The surface covered by this nanobody was formed by two helical stretches of the target and the loops beside them. One helix presented arginines and an isoleucine, then ended in a cysteine and a short glycine-containing loop. The other mixed isoleucines with glutamates and lysines. The target was a Sulfolobus virus coat protein C-terminal domain-containing protein from an unclassified Thermoproteus, and the sequence used may represent only one domain.

Target sequence: MPKRKAPDNLVGETISRILDRCGVAGPMRATYHGFGRKIWSIAQKHGDQSSINDAIAQYQTHYGANPEILKIITESLLKLNYT

Starting nanobody: QVQLQESGGGLVQAGSSLRLACAATGSNFYTVNMGWYRQAPGKQRGMVAIITLTDRTNYADSVKGRFTISRDNAKNTVYLQMNSLKPEDTATYYCHADVFRITPRGVLEYDYWGQGTQVTVSS

Nothing was measured at the bench: all structures and effects on binding came from computation. Residues are numbered sequentially along each chain, not by an antibody scheme. Every replacement was made in the nanobody, and each mutant was built from and compared with the running best.

The first mutant changed valine 107 to isoleucine in CDR3, the third binding loop. The valine lay against the target's Ile18 and made a backbone hydrogen bond to Arg17. The replacement was predicted to be advantageous and was carried forward. Isoleucine kept the Ile18 contact, though the hydrogen bond was absent from this model, and the binder's Asn73 reached the target's Glu68. The extra carbon probably filled out a hydrophobic contact.

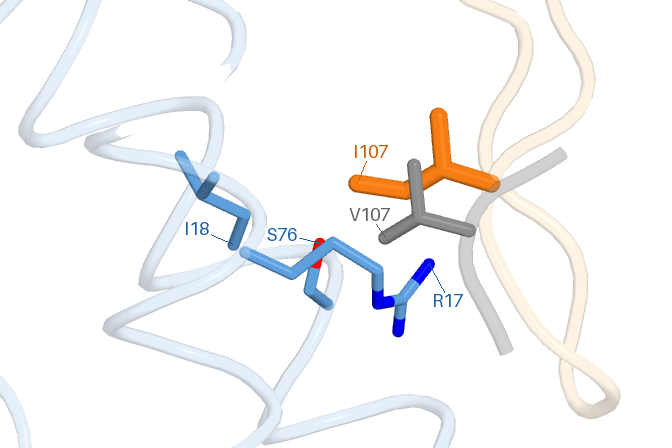
Valine 107 to isoleucine near the target's Arg17, Ile18 and Ser76, with the old side chain gray, the new one orange and target residues blue. Here and below, any dashes link polar atoms that lie close in one sampled model; some don't hold up in repeat predictions, and the text doesn't count them.

Next came threonine 52 to tyrosine in CDR2, together with phenylalanine 100 to leucine in CDR3. The threonine had no steady partner, while the phenylalanine rested on the target's Arg21 and Ile72. Computed binding went up sharply, and this mutant became the running best. Tyr52 covered the target's Cys22 and Gly23, and Leu100 only grazed Ile18, Arg21 and Ile72. The binder's Leu53 and Thr54 gained backbone hydrogen bonds with Cys22, and Thr54 also bonded to the Gly23 backbone, although Asn73 lost its contact and Ile102 its bond to the target's Lys79. CDR2 seemed better seated, but neither replacement could be credited alone.

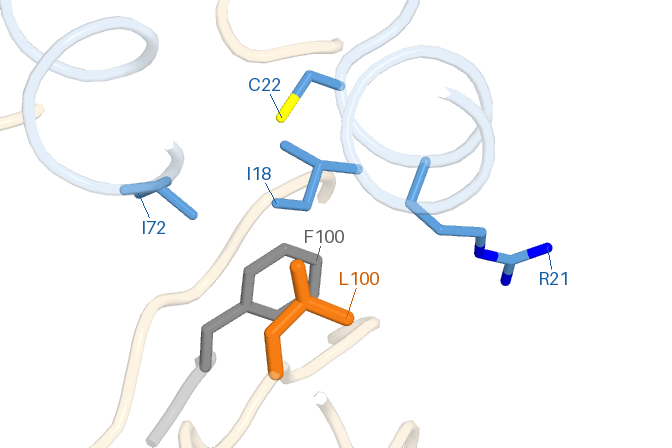
Phenylalanine 100 to leucine, with the target's Ile18, Arg21, Cys22 and Ile72.

Leucine 53 to asparagine was then paired with arginine 56 to glutamate. The leucine touched the target's Cys22, Glu68 and Ile69, and the arginine hydrogen-bonded to the Gly23 backbone. The pair was predicted to be severely damaging, and the nanobody could not be placed reliably. Losing a hydrophobic side chain, losing a hydrogen-bond donor, or both could have been responsible.

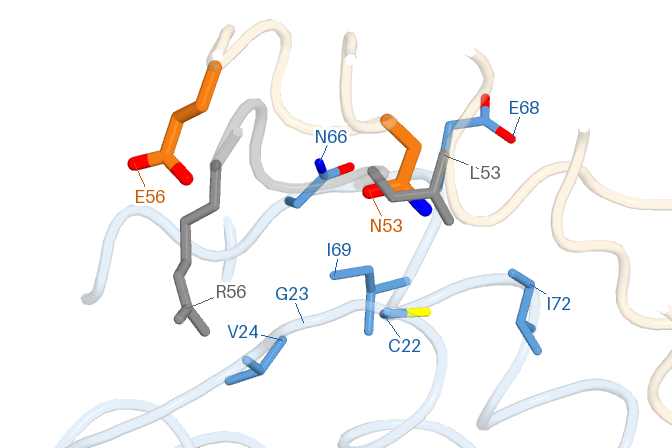
Leucine 53 to asparagine and arginine 56 to glutamate, with target residues including Cys22, Gly23, Glu68 and Ile69.

Another mutant combined tyrosine 52 to aspartate with isoleucine 107 to alanine. The tyrosine lay over the target's Cys22 and Gly23; the isoleucine touched Arg17 and Ile18 and, in the running best, again made the backbone bond to Arg17. The modelled interaction became far weaker, with no trustworthy arrangement of the complex. Both replacements removed nonpolar surface, a likely cost that could not be divided between them.

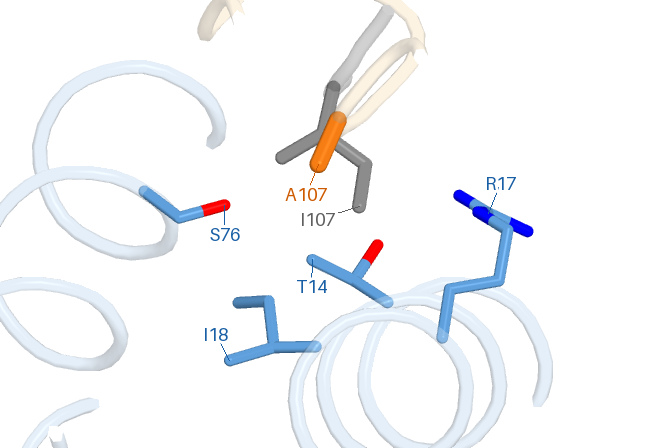
Isoleucine 107 to alanine, with the target's Thr14, Arg17, Ile18 and Ser76.

Aspartate 98 to glutamate was tried alongside isoleucine 107 to valine. The aspartate formed a salt bridge with the target's Arg21, and the isoleucine met Arg17 and Ile18. The combination was predicted to be neutral and was not kept. Glu98 preserved the bridge and also leaned against Arg21, Val107 retained the isoleucine's partners, and the binder's Pro104 lost a backbone bond to the target's Asn81. A small gain and a small loss may have cancelled.

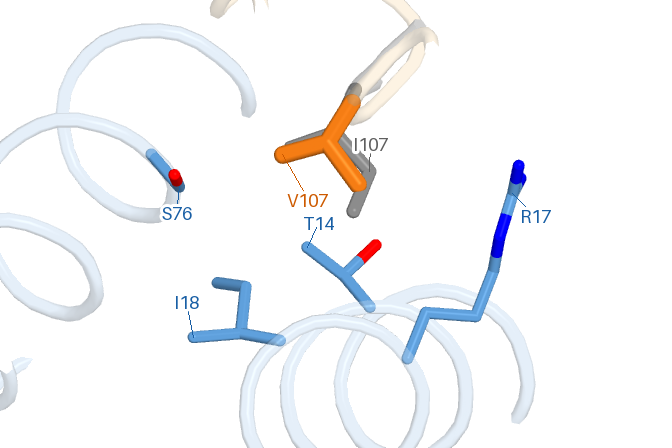
Isoleucine 107 to valine, with the target's Thr14, Arg17, Ile18 and Ser76.

Threonine 103, which only brushed the target's Lys79, was changed to tyrosine. Computed binding went down. The ring made no more of Lys79 than the threonine had. The binder's Ile102 regained its backbone bond to that lysine, but Pro104 lost its bond to Asn81 and Ile107 its contact with Ile18, suggesting that the bulkier residue had shifted CDR3.

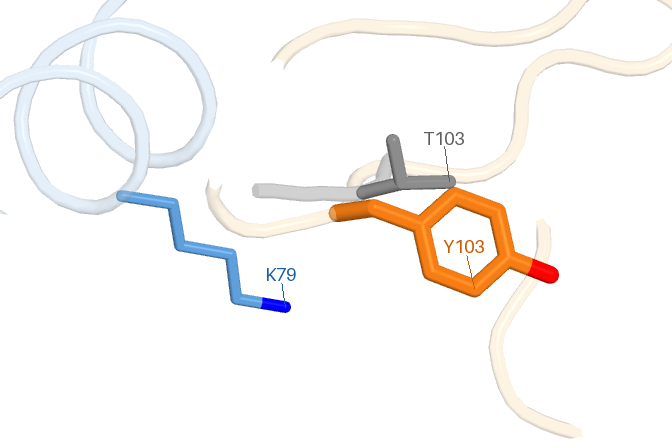
Threonine 103 to tyrosine beside the target's Lys79.

Tyrosine 30 to aspartate, in CDR1, came with isoleucine 102 to leucine. The tyrosine lay along the target's Lys71, Ile72 and Glu75 and hydrogen-bonded to Glu75; the isoleucine touched Glu75, Ser76 and Lys79. The pair was predicted to be tolerated, without improving on the running best. Leu102 kept the same partners and the binder's Leu100 settled against Arg21, but Asp30 gave up the tyrosine's contacts and put a negative charge near Glu75. The contacts did not explain why this cost so little.

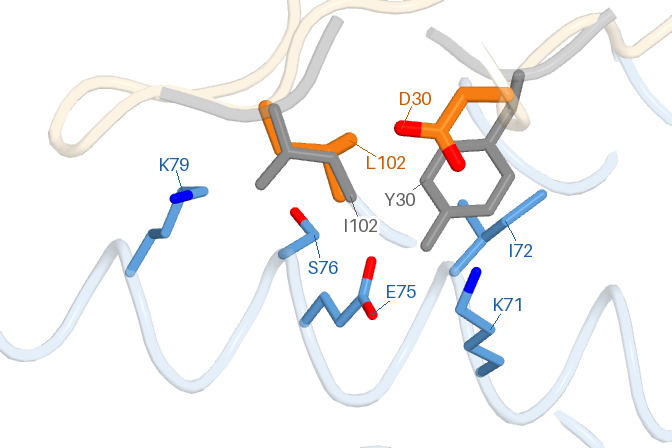
Tyrosine 30 to aspartate and isoleucine 102 to leucine, with the target's Lys71, Ile72, Glu75, Ser76 and Lys79.

The next replacement was threonine 54 to serine. The threonine touched the target's Gly23 and Val24 and hydrogen-bonded to the backbone of Cys22 and Gly23. The modelled interaction grew stronger, and serine was adopted. It kept those bonds and added another to the Cys22 backbone, while the binder's Leu53 lost its own bond there. Without the methyl group, the hydroxyl could probably approach the end of the helix more freely.

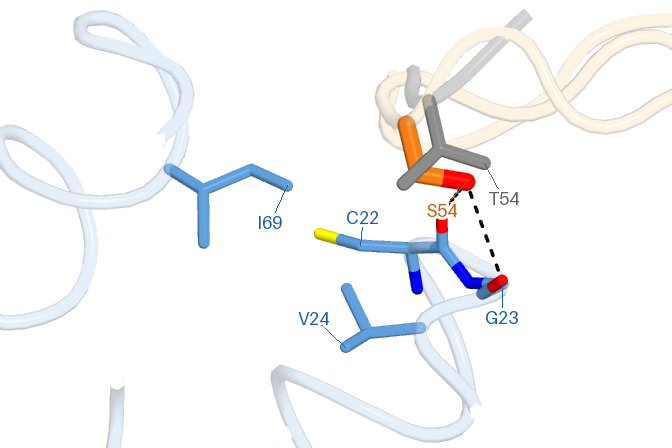
Threonine 54 to serine, with the target's Cys22, Gly23, Val24 and Ile69.

Leucine 100, in light contact with the target's Ile18, Arg21 and Ile72, was changed to lysine. This was predicted to be strongly deleterious, and no dependable binding geometry emerged. A positive charge between two isoleucines and beside an arginine would plausibly be both poorly solvated and repelled. Even a lightly engaged position can restrict the chemistry allowed.

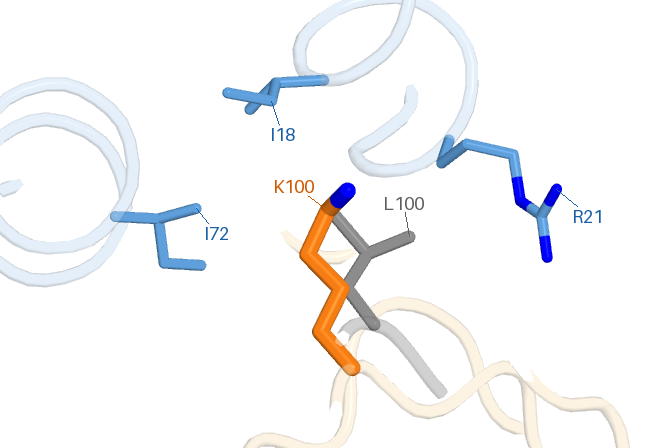
Leucine 100 to lysine, laid onto the earlier design's pose, with the target's Ile18, Arg21 and Ile72.

Isoleucine 107 to methionine altered the residue that rested on the target's Arg17 and Ile18. The modelled interaction weakened. Methionine still touched both but lacked the backbone bond to Arg17; elsewhere, the binder's Ser54 gained contact with Gly23 and Tyr30 lost contact with Lys71. A flexible, unbranched chain may have held this part of CDR3 less firmly than a branched one.

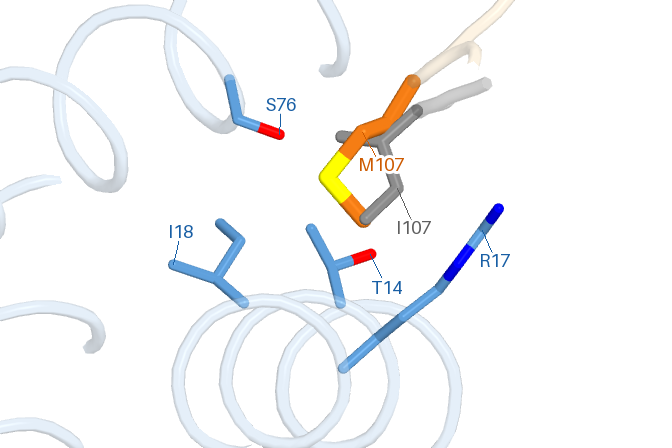
Isoleucine 107 to methionine, with the target's Thr14, Arg17, Ile18 and Ser76.

Proline 104, which skimmed the target's Lys79, Leu80 and Thr83, was changed to tyrosine. Computed binding stayed about level, and the proline remained. The tyrosine lay against Lys79 and Tyr82, but added contact at this edge of the site apparently brought no net benefit.

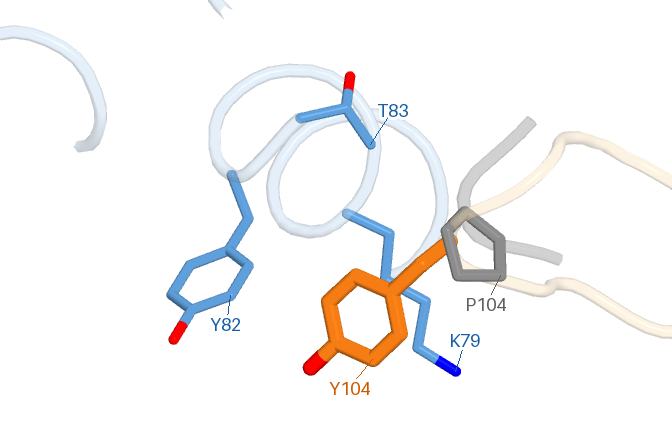
Proline 104 to tyrosine, with the target's Lys79, Tyr82 and Thr83.

Threonine 31 to valine was then combined with aspartate 98 to glutamate. The threonine, in CDR1, had no lasting target contact, and the aspartate was salt-bridged to the target's Arg21. The mutant was predicted to be beneficial and became the running best. Val31 likewise found no steady partner, whereas Glu98 both bridged to Arg21 and lay against it. The longer acid offered the visible explanation, but it was never tested alone, and an indirect effect of valine on CDR1 remained possible.

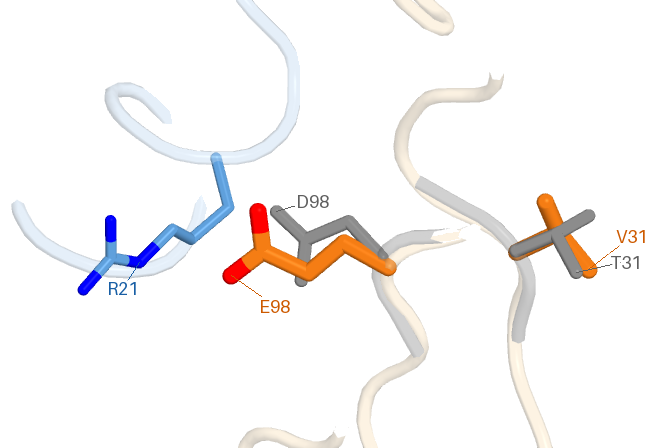
Threonine 31 to valine and aspartate 98 to glutamate, with the target's Arg21.

Asparagine 58 to aspartate altered a CDR2 residue with no steady partner on the target. The replacement was predicted to be neutral and was set aside. The aspartate also stayed out of contact, which probably explained the indifference, although the binder's Arg56 came to rest on the target's Gly23.

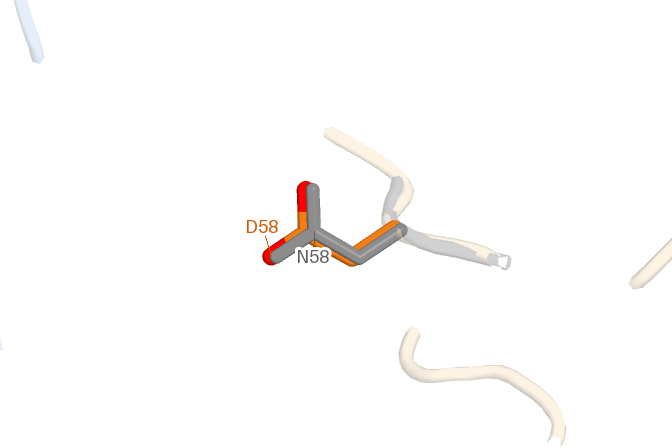
Asparagine 58 to aspartate, with no target residue close enough to be drawn.

Tyrosine 52, covering the target's Cys22 and Gly23, was next changed to histidine. Computed binding fell. Histidine reached the same residues, but the binder's Asn33 lost a hydrogen bond to the Arg21 backbone. The smaller, more polar ring seemed an incomplete substitute.

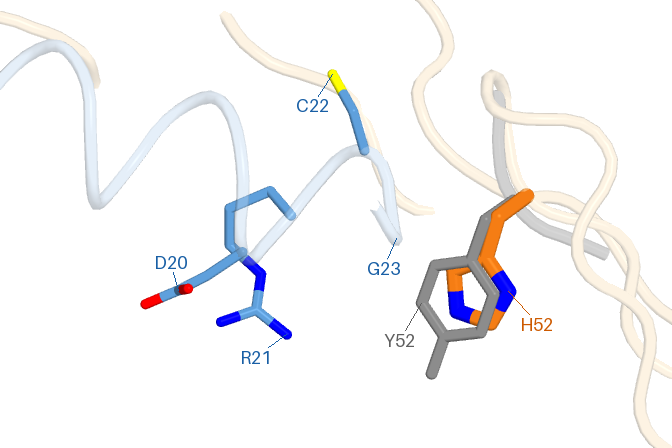
Tyrosine 52 to histidine, with the target's Asp20, Arg21, Cys22 and Gly23.

Leucine 53 to phenylalanine enlarged a residue that sat against the target's Cys22, Glu68 and Ile69 and made a backbone bond to Asn66. The change was predicted to be highly damaging. The ring reached Ile72 as well, but the Asn66 bond disappeared, the binder's Tyr52 left Cys22, and Ser54 lost its side-chain bonds to Cys22 and Gly23. The extra bulk probably pried CDR2 away from the end of the helix.

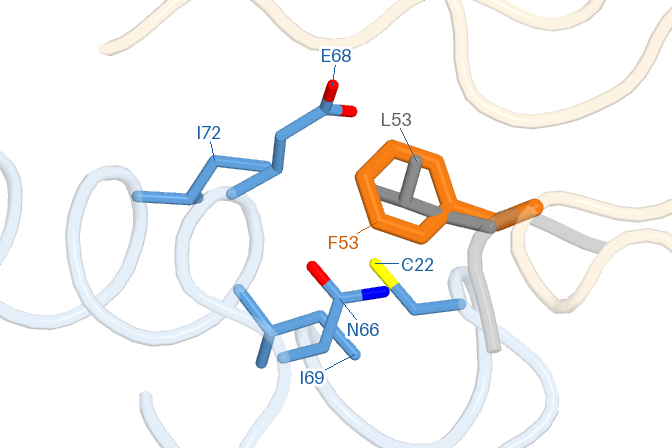
Leucine 53 to phenylalanine, with the target's Cys22, Asn66, Glu68, Ile69 and Ile72.

Tyrosine 52 to leucine exchanged the ring over the target's Cys22 and Gly23 for an aliphatic chain. The modelled interaction became much weaker. Leucine touched only Gly23; the binder's Val32 and Glu98 no longer lay against Arg21, nor Ile107 against Arg17. Since histidine had cost less, a flat ring appeared to matter more here than hydrophobicity alone.

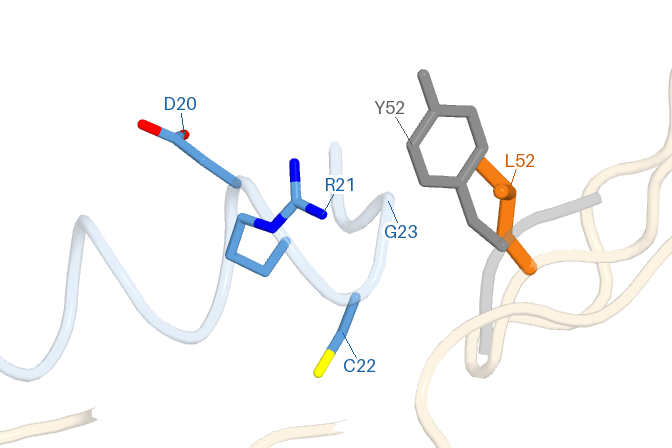
Tyrosine 52 to leucine, with the target's Asp20, Arg21, Cys22 and Gly23.

Valine 32 to tyrosine was made together with glutamate 109 to tryptophan. The valine touched the target's Arg21 and Cys22, while the glutamate lay against Arg21 and formed a salt bridge with Arg17. Computed binding dropped steeply. Both rings made contact and the binder's Leu100 met Ile72, but the Arg17 bridge was gone, as were the Glu98 bridge to Arg21 and the Ile107 backbone bond. Aromatic bulk seemed a poor exchange for charge pairing, though the two replacements were not separated.

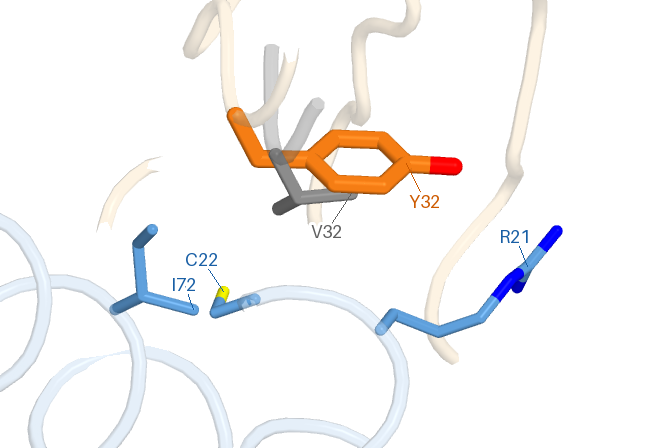
Valine 32 to tyrosine, with the target's Arg21, Cys22 and Ile72.

Proline 104, now in glancing contact with the target's Lys79, Leu80 and Tyr82, was changed to serine. This was predicted to be tolerated but offered no gain. Serine lightly touched Lys79 and Leu80. With proline, tyrosine and serine faring alike, the side chain here appeared to matter little.

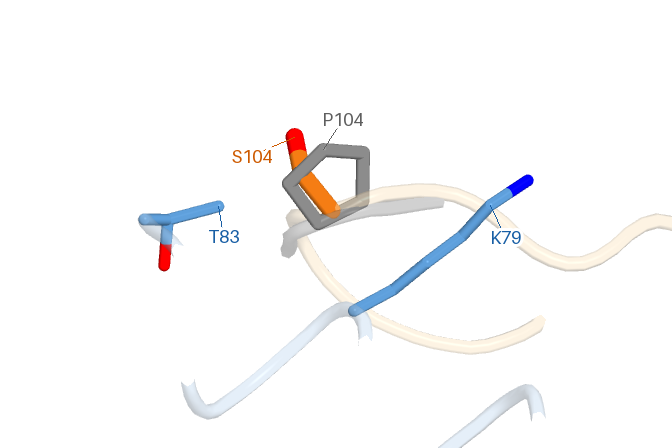
Proline 104 to serine, with the target's Lys79 and Thr83.

Leucine 53 to phenylalanine was also tried with threonine 103 to asparagine. The leucine was lodged against the target's Cys22, Glu68 and Ile69, and the threonine just reached Lys79. The mutant was predicted to be severely deleterious, and its position on the target was uncertain. Phenylalanine had been very costly alone and could account for the result, leaving the asparagine's effect unknown.

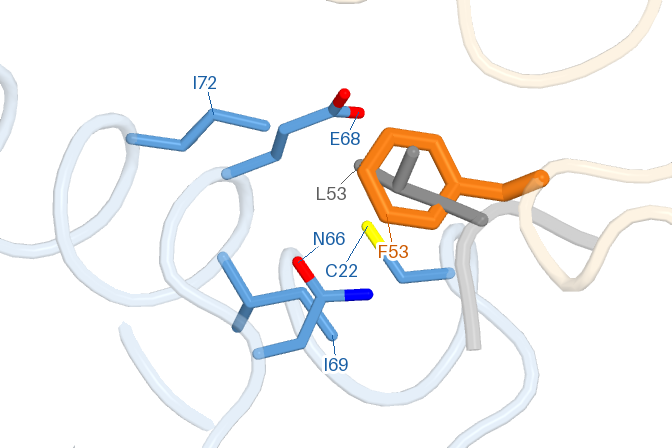
Leucine 53 to phenylalanine, with the target's Cys22, Asn66, Glu68, Ile69 and Ile72.

The best design overall carried Val31, Tyr52, Ser54, Glu98, Leu100 and Ile107 in place of the starting residues. Its computed binding was far above that of the starting nanobody, and its interface was modelled with confidence.

Final nanobody: QVQLQESGGGLVQAGSSLRLACAATGSNFYVVNMGWYRQAPGKQRGMVAIIYLSDRTNYADSVKGRFTISRDNAKNTVYLQMNSLKPEDTATYYCHAEVLRITPRGILEYDYWGQGTQVTVSS

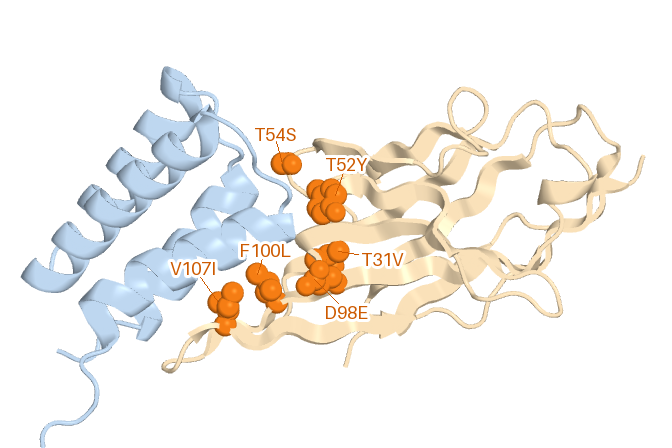
The final complex, with the target pale blue, the binder pale orange and the side chains that differ from the start as orange spheres.

The predictions favored a close fit of CDR2 around the target's Cys22 and Gly23: a tyrosine ring at binder position 52, a leucine at 53 against Ile69, and a small hydroxyl at 54 bonding to the target backbone. They also favored acids at 98 and 109 facing the target's Arg21 and Arg17, an isoleucine at 107 against Ile18, and an uncharged, hydrophobic residue at 100. The binder's Val32 and Asn33 supported the grip on Arg21. Tyr30 and Ile102 covered the other helix but could be exchanged together with little predicted change, and positions 58 and 104 were permissive. The predictions argued against a positive charge at 100, an aromatic ring at 53 or 103, methionine at 107, smaller substitutes for Tyr52, and paired bulky replacements at 32 and 109 that disrupted the salt bridges.